Point mutations in a nanobody against a Rhizobium DUF6894 protein

The target is a DUF6894 domain-containing protein from Rhizobium.

Target sequence: MPRFYFNVVSDTGTVVDPDGSELATIEDARREAVQDARALMSQAILSGKDISARKIYICDEQGSLLLIVPFADTIRSAD

Starting nanobody, numbered sequentially rather than by an antibody scheme: QVQLVESGGGLVQPGRSLRLSCAASGYSIRNMAMAWYRQAPGKQRELVASINPLGVTKYADSVKGRFTISRDNGKNTVYLQMNSLKPEDTAVYYCNVLGGSYWGQGTQVTVSS

Here is the predicted structure of the unmutated complex.
């Protein structure tokens, strides 16, 4: 199964995913990223912070950027 | 999920140029890495060029300096400009998300005298 890495990118830097997750497809990786973004935003709201400007960069094992999931896109028309 | 339609192929003489288009519908490709592949008869499909969401491009050695991948996110379209075409470039060309497993019809490019 492919391994996808979910790096969280903000204005101040990048939180790198050191382990990755084995998922069957990029569509599965997108769904996981949506859930991760929502969870992080929920926790941030509890602390009085808006982190919706952040993005998840989904990369493969070679470090190639496959997909960007903006946090802001996950809570409106996030299909 | 993403519907991809390739066009712009044809029969051309060696040394000429073609520009291929890949129109996407059903989903925006602006945040996706996109690629062109090609497959000649009896050969495996090979990666020709890729472009990531930040505009970073990558090319197979056989096409470097001759082919240029680009994207127009406003038109939800990916392009492949093919200059200095050689008979060895003859193939069906396919557009896809990078590493994708869903394939369209492709567009035939034939380079022959």
């Amino acid at each position: 199964m492919p391994r996808f890495y979910f790096n969280v990118v903000s204005d101040t830097g990048t939180v790198v995913d050191p382990d990755g997750s084995e998922l069957a497809t990029i569509e599965d990786a997108r769904r996981e990223a949506v859930q991760d973004a929502r969870a992080l935003m929920s926790q941030a709201i509890l602390s009085g912070k808006d982190i919706s400007a952040r993005k998840i960069y989904i990369c493969d094992e070679q470090g190639s950027l496959l997909l960007i999931v903006p946090f802001a896109d996950t809570i409106r028309s996030a299909d | 999920q993403v519907q991809l339609v390739e066009s712009g192929g044809g029969l051309v003489q060696p040394g000429r140029s073609l520009r291929l288009s890949c129109a996407a519908s059903g989903y925006s490709i602006r945040n996706m890495a996109m690629a062109w592949y090609r497959q000649a008869p009896g050969k495996q499909r090979e990666l020709v060029a890729s472009i990531n969401p930040l505009g970073v491009t990558k090319y197979a050695d056989s096409v470097k300096g001759r082919f240029t991948i680009s994207r127009d996110n406003g038109k939800n379209t990916v392009y492949l400009q093919m200059n200095s075409l050689k008979p060895e470039d003859t193939a069906v060309y396919y557009c896809n998300v990078l590493g994708g497993s869903y394939w369209g019809q492709g567009t035939q490019v034939t380079v022959s005298s």

Every structure and every effect on binding described here is a computational prediction, not a measurement.

Trial 1 introduces N52R into CDR2 of the starting nanobody, which serves as the working design until a variant improves on it. For the binder in complex with the target, this mutation is predicted to reduce affinity sharply. The original N52 only grazes L65 of the target, and with arginine in its place the complex can no longer be modelled with confidence. A long, charged side chain may be hard to accommodate beside this leucine. N52 is kept.

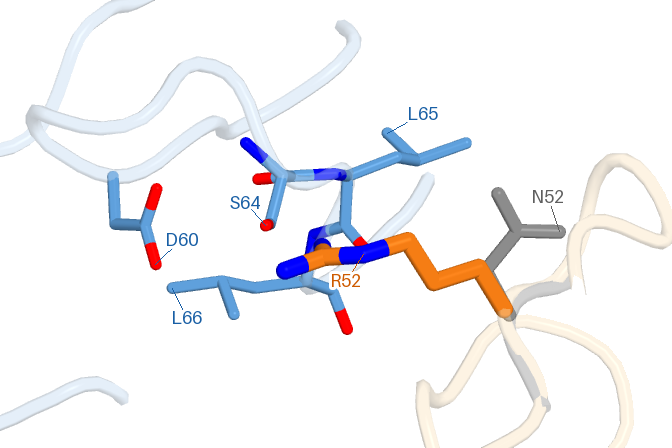
N52R near target residues D60, S64, L65 and L66, with the variant laid onto the earlier design's pose, the old side chain in gray, the new one in orange and the target's residues in blue. In every panel, a dashed line is a polar contact in that particular model; some don't hold up in repeat predictions, and the text doesn't count them.

Trial 2 makes L54Y, also in CDR2. Applied to this binder, it is predicted to be highly detrimental to binding. L54 rests against the target's L65 and I68, an aliphatic side chain on an aliphatic surface, whereas the tyrosine variant has no reliable binding geometry. A plausible inference is that the larger, rigid ring does not fit where the leucine does. The mutation is discarded.

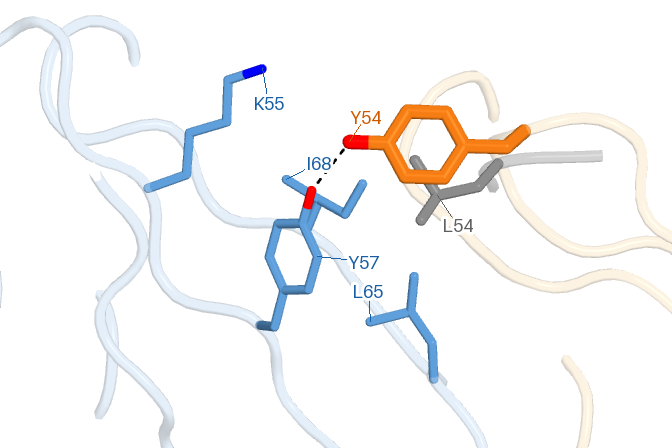
L54Y with target residues K55, Y57, L65 and I68.

Trial 3 tests N31I in CDR1. From the prediction, it would seem that N31I leaves affinity for the target much lower. N31 lies against the target's I68 and forms a backbone-to-backbone hydrogen bond with it, but the variant cannot be placed confidently on the target. Isoleucine might look a good partner for another isoleucine. However, it branches at the beta carbon, right beside the main chain, and may disturb the local shape that the hydrogen bond requires. N31 stays.

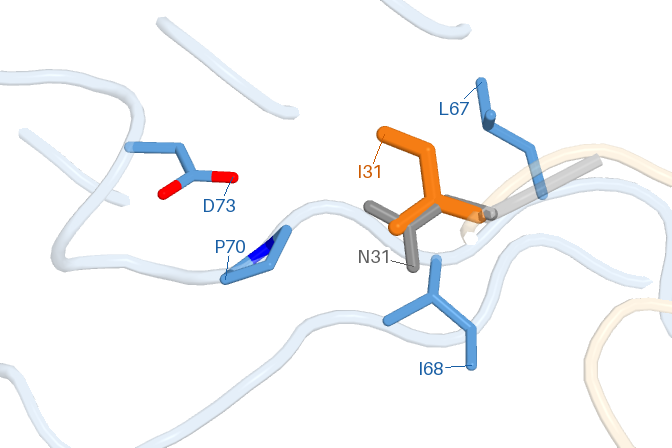
N31I with target residues L67, I68, P70 and D73.

Trial 4 makes A33V in CDR1. In silico, this should lower affinity for the target substantially. A33 touches the target's L66 and shares a main-chain hydrogen bond with it, so the binder's residues 31 and 33 both pair with the same target strand. With valine, no dependable complex emerges. Backbone pairing holds two chains close together, and there is probably little room here for more than a methyl group. Alanine is retained.

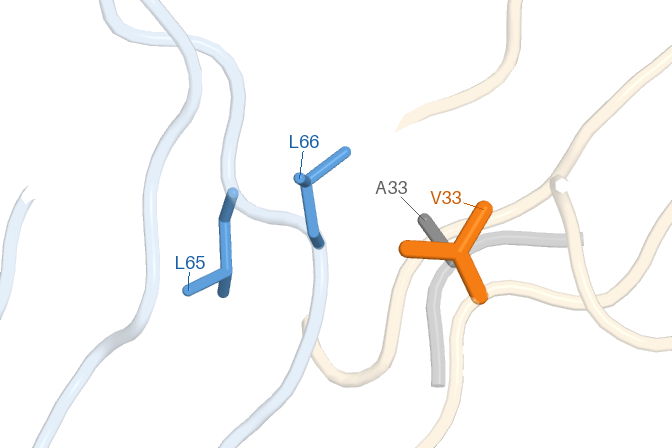
A33V beside target residues L65 and L66.

Trial 5 introduces L98D in CDR3. The variant shows reduced predicted binding to the target. Both leucine and aspartate contact the target's L66, so the likely difference is in the chemistry of that contact. A carboxylate set against a leucine gives up some of its hydration and receives no polar partner in return. The working design is unchanged.

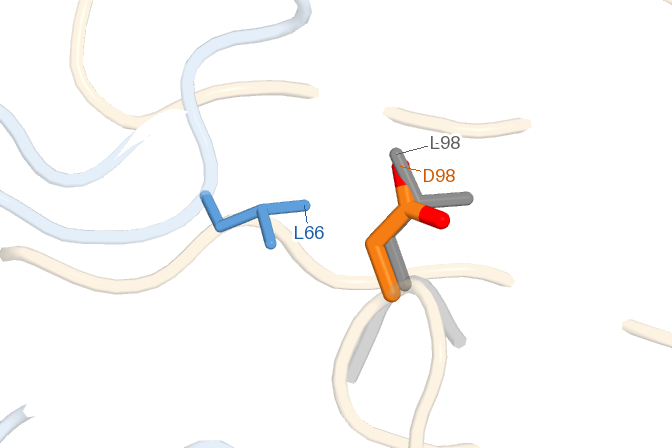
L98D beside target residue L66.

Trial 6 tries L98I at the same position. Under this variant, interaction with the target is expected to be favoured. Isoleucine keeps the hydrophobic contact with the target's L66, and the neighbouring binder residue G99 gains a backbone hydrogen bond with the target's I26. Meanwhile the binder's Y27 loses both its hydrogen bond and its packing with the target's R30. The altered side-chain shape may let CDR3 settle closer to the target, a gain that appears to outweigh the loss in CDR1. L98I enters the working design.

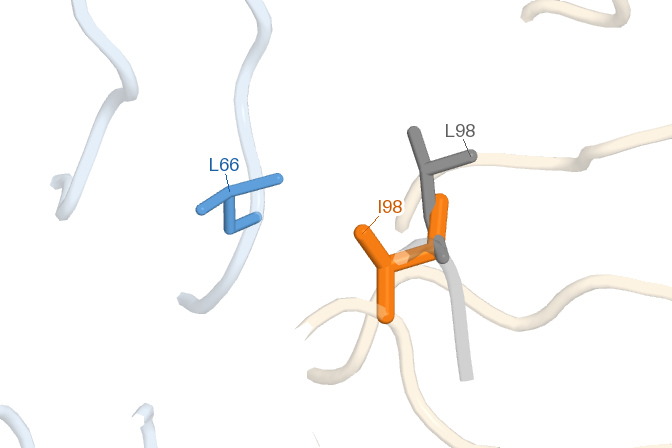
L98I beside target residue L66.

Trial 7 makes N52W. For the binder in complex with the target, this is computed to be a strongly affinity-reducing change. The slight contact between N52 and the target's L65 gives way to a complex too uncertain to interpret. Tryptophan and arginine differ greatly in chemistry, but both are far larger than asparagine, which suggests that space is the constraint. The mutation is not kept.

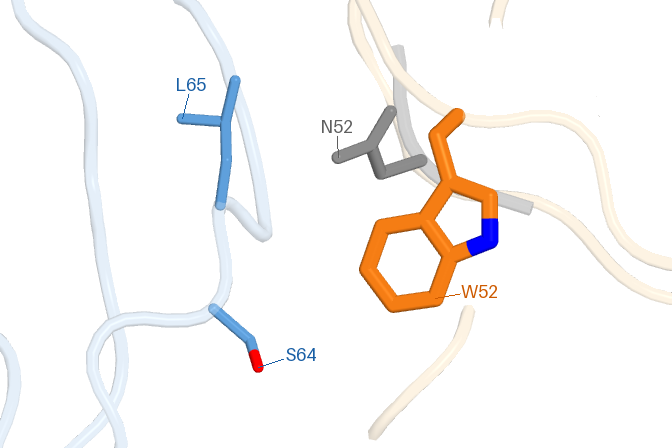
N52W beside target residues S64 and L65.

Trial 8 introduces G99Y in CDR3. Applied to this binder, it is predicted to be beneficial for binding. Glycine offers only its backbone hydrogen bond to the target's I26. Tyrosine preserves that bond and lays its ring against the target's P2, F4, I26 and L66, a nonpolar patch assembled from distant parts of the sequence. Further along CDR3, S101 gains hydrogen bonds to the target's E27, including one involving the backbone, and the binder's Y102 comes to lie against the same glutamate. Covering the patch probably supplies much of the benefit, helped by these new polar contacts. The working design now carries L98I+G99Y.

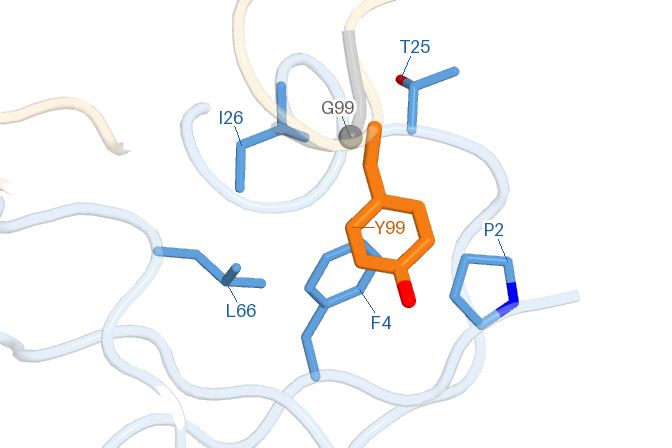
G99Y with target residues P2, F4, T25, I26 and L66.

Trial 9 replaces that tyrosine through Y99W. It would seem that this leaves predicted affinity for the target lower. Tryptophan keeps the backbone bond to the target's I26 and still meets P2, F4 and I26, but it loses the contact with L66. The larger double ring presumably has to sit differently, so added hydrophobic area does not give a better fit. Y99 remains.

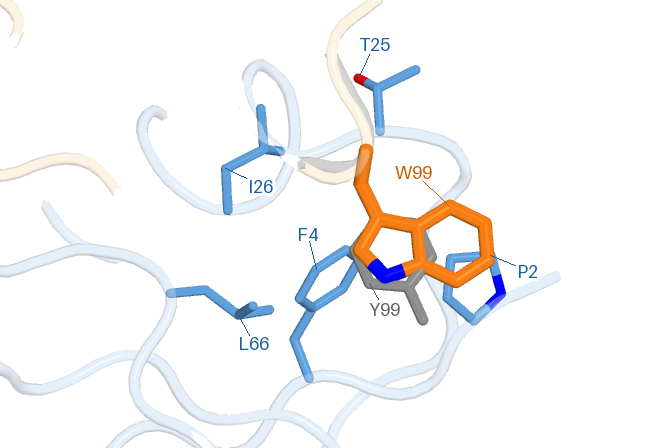
Y99W with target residues P2, F4, T25, I26 and L66.

Trial 10 makes I98M. In silico, this should not appreciably alter affinity for the target. Methionine contacts the target's L66 as isoleucine does, and the binder's Y99 picks up a hydrogen bond and a packing contact with the target's D60, without a net benefit. Position 98 thus seems to want a nonpolar side chain, but beta branching is not essential, and the contacts do not fully explain why leucine serves less well. With no clear gain, I98 stays.

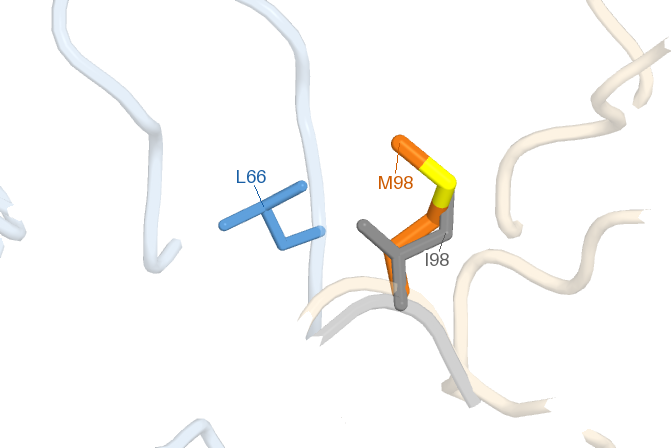
I98M beside target residue L66.

Trial 11 tests A33I. The variant shows greatly reduced binding in the prediction. Isoleucine itself maintains both the backbone bond and the contact with the target's L66. The losses appear in CDR3, where I98 parts from the target's L66 and Y102 from the target's E27. As with valine, the likely problem is bulk, and here it seems to displace other parts of the binder. A residue can keep all its own contacts and still harm the interface. A33 is kept.

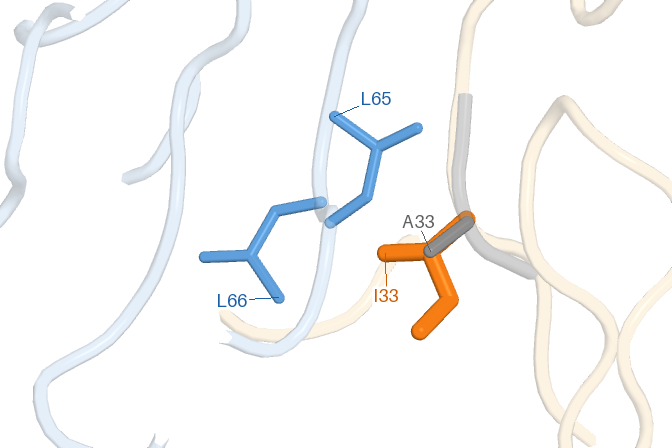
A33I beside target residues L65 and L66.

Trial 12 makes L54N. Under this variant, interaction with the target is expected to be essentially unaffected. In the current working design, L54 leans on the target's L65, while asparagine only brushes L65 and I68. Giving up the hydrophobic contact at so little cost suggests that it contributes little. Taken with the tyrosine result, position 54 appears more sensitive to size than to polarity. The working design keeps leucine.

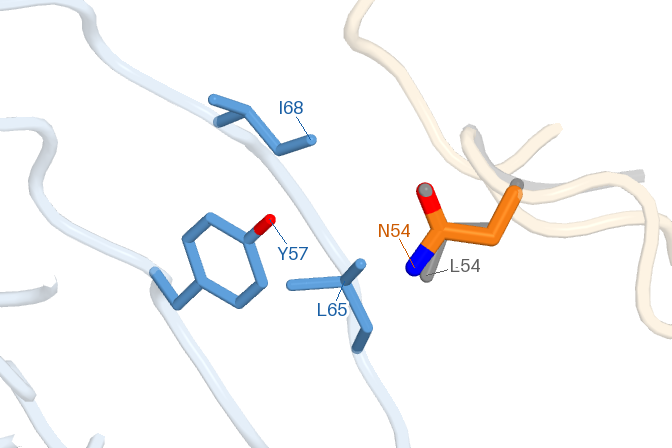
L54N with target residues Y57, L65 and I68.

Trial 13 introduces Y99L. For the binder in complex with the target, this is a change predicted to reduce affinity. Leucine retains the backbone bond to the target's I26 and the contacts with P2 and F4, but it no longer packs against I26 or L66. The binder's Y102 also loses its contact with the target's E27. Leucine appears too short to span the patch, and it shares with tryptophan the failure to engage L66. The mutation is discarded.

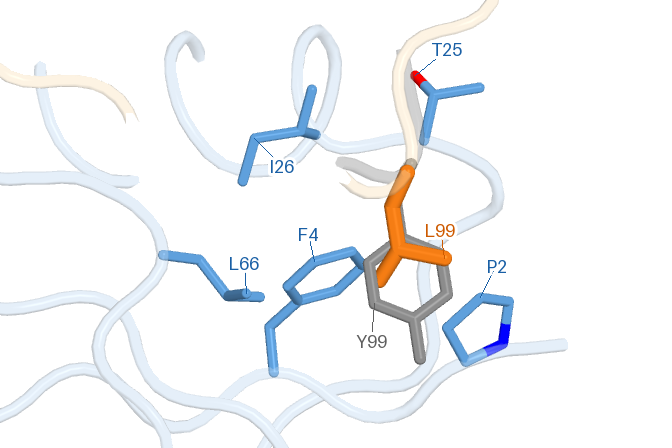
Y99L with target residues P2, F4, T25, I26 and L66.

Trial 14 makes N31D. Applied to this binder, it is predicted to be about neutral for binding. Aspartate has nearly the shape of asparagine and preserves both the backbone bond and the contact with the target's I68. It also brings a negative charge near the target's D73, with no evident net penalty. The contrast with isoleucine suggests that a compact, polar side chain matters more here than whether it is charged. N31 stays.

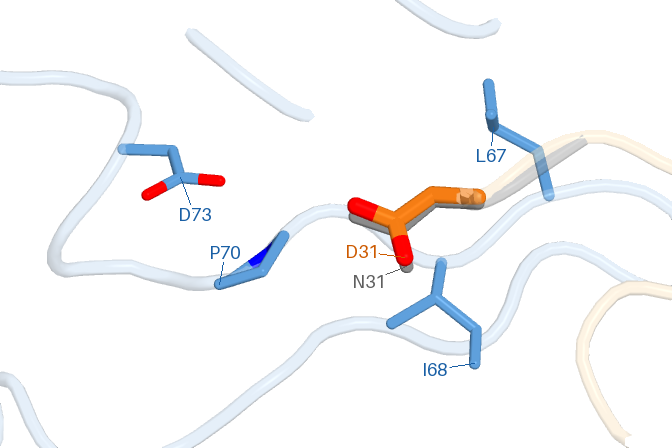
N31D with target residues L67, I68, P70 and D73.

Trial 15 introduces M32Y in CDR1. According to the modelling, it would seem that M32Y leaves affinity for the target higher. Methionine touches the target's L67, and tyrosine keeps this contact while also reaching I26. The ring thus bridges a target strand and a target helix, probably burying more nonpolar surface. Neighbouring side chains in an extended chain point in opposite directions, which may explain why position 32 accepts bulk when positions 31 and 33 have not. The working design becomes M32Y+L98I+G99Y.

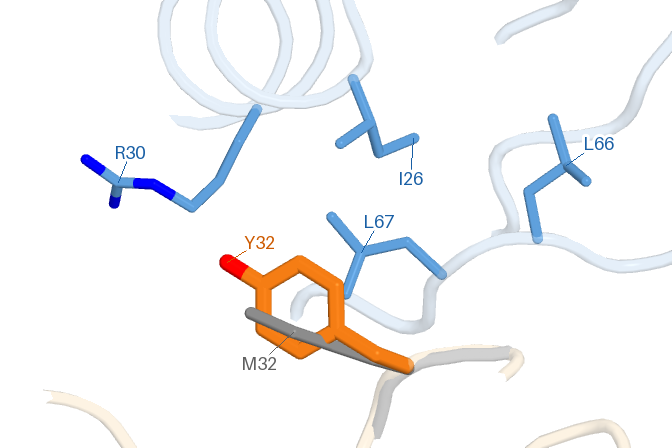
M32Y with target residues I26, R30, L66 and L67.

Trial 16 makes Y102F in CDR3. In silico, this should leave affinity for the target much as it is. Y102 makes only a glancing contact with the target's E27 in the current working design, and phenylalanine sits more fully against that residue. Neither the closer contact nor the missing hydroxyl seems to matter much, as would suit a position at the edge of the interface. Y102 is retained.

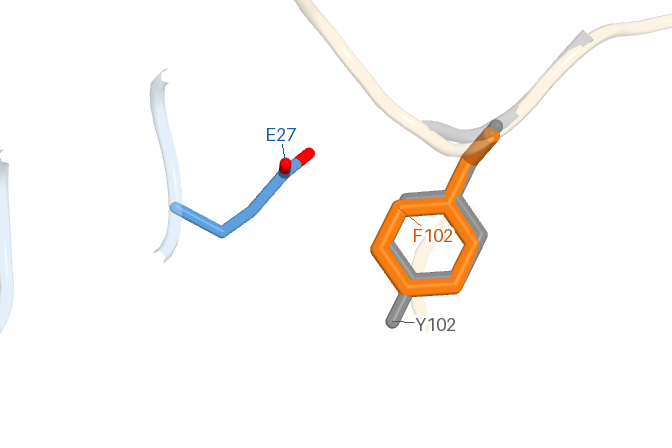
Y102F beside target residue E27.

Trial 17 tests Y99F. The variant shows essentially unchanged predicted binding. In this background, tyrosine and phenylalanine both contact the target's P2, F4 and L66, and both form the backbone bond to I26. The hydroxyl therefore appears dispensable. Set beside the tryptophan and leucine results, this points to the six-membered aromatic ring as the feature that fits the patch. The working design keeps tyrosine.

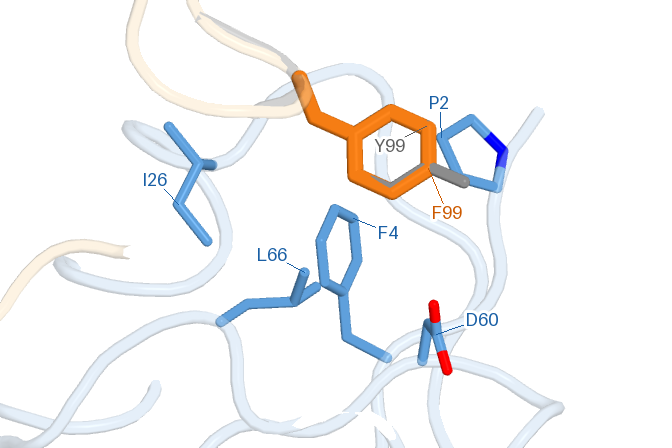
Y99F with target residues P2, F4, I26, D60 and L66.

Trial 18 applies N52W again, now in the M32Y+L98I+G99Y background. Under this variant, interaction with the target is predicted to be strongly disfavoured. This time the contacts can be read: whereas asparagine just grazes the target's L65, tryptophan presses against S64, L65 and L66. Elsewhere, the binder's Y32 loses its contact with the target's I26, and the binder's K58 loses a hydrogen bond to the target's S64. The large side chain seems to act as a wedge, gaining local contacts at the expense of the overall fit. N52 is kept.

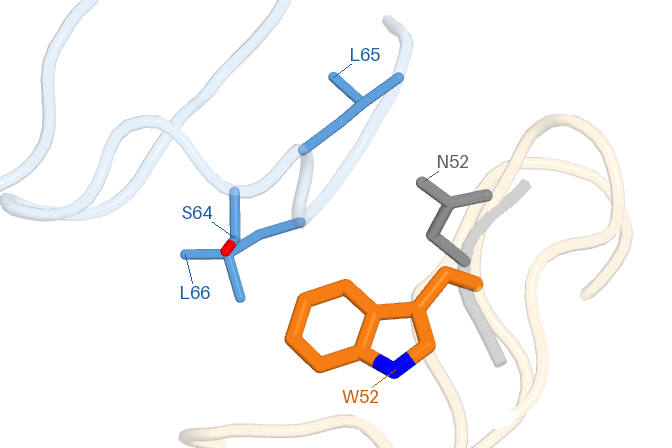
N52W with target residues S64, L65 and L66.

The best design overall is M32Y+L98I+G99Y. Its interface is modelled with confidence, and it is predicted to bind far better than the starting nanobody.

Final sequence: QVQLVESGGGLVQPGRSLRLSCAASGYSIRNYAMAWYRQAPGKQRELVASINPLGVTKYADSVKGRFTISRDNGKNTVYLQMNSLKPEDTAVYYCNVIYGSYWGQGTQVTVSS

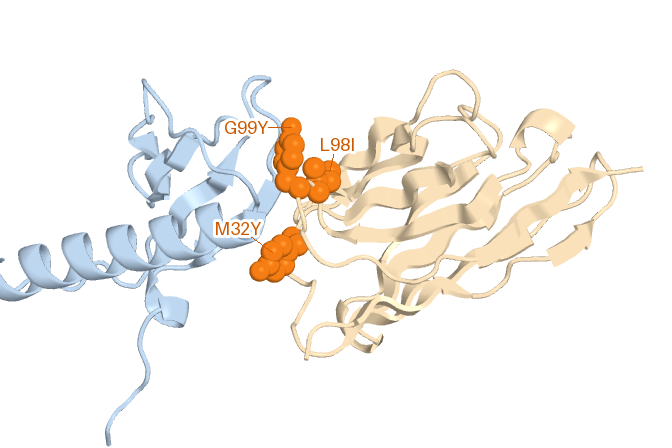
The whole final complex, with the target in pale blue, the binder in pale orange and the side chains that differ from the start as orange spheres.

The predictions favour a binder that pairs its backbone with the target's strand from L66 to I68 and covers the nonpolar surface beside it. The binder's positions 31 and 33 make that pairing, and are best served by asparagine or aspartate at 31 and alanine at 33. Between them, tyrosine at 32 reaches the target's L67 and I26. In CDR3, the predictions favour isoleucine or methionine at 98, against the target's L66, and tyrosine or phenylalanine at 99, with its ring on the target's P2, F4 and L66 and its backbone bonded to I26. Supporting contacts, not tested by mutation, run from the binder's P53 to the target's L65 and I68, from K58 to the target's S64, from V97 to the target's I26, and from S101 to the target's E27.

The binder's position 54 tolerates leucine or asparagine, and position 102 tyrosine or phenylalanine. The predictions argue against large side chains at 52 and 54, beta-branched ones at 31 and 33, a negative charge at 98, and glycine, leucine or tryptophan at 99. Added bulk is favoured at 32 and 99, where a single aromatic ring finds nonpolar target surface to cover, and disfavoured where the binder already appears to lie close to the target's residues 64 to 68.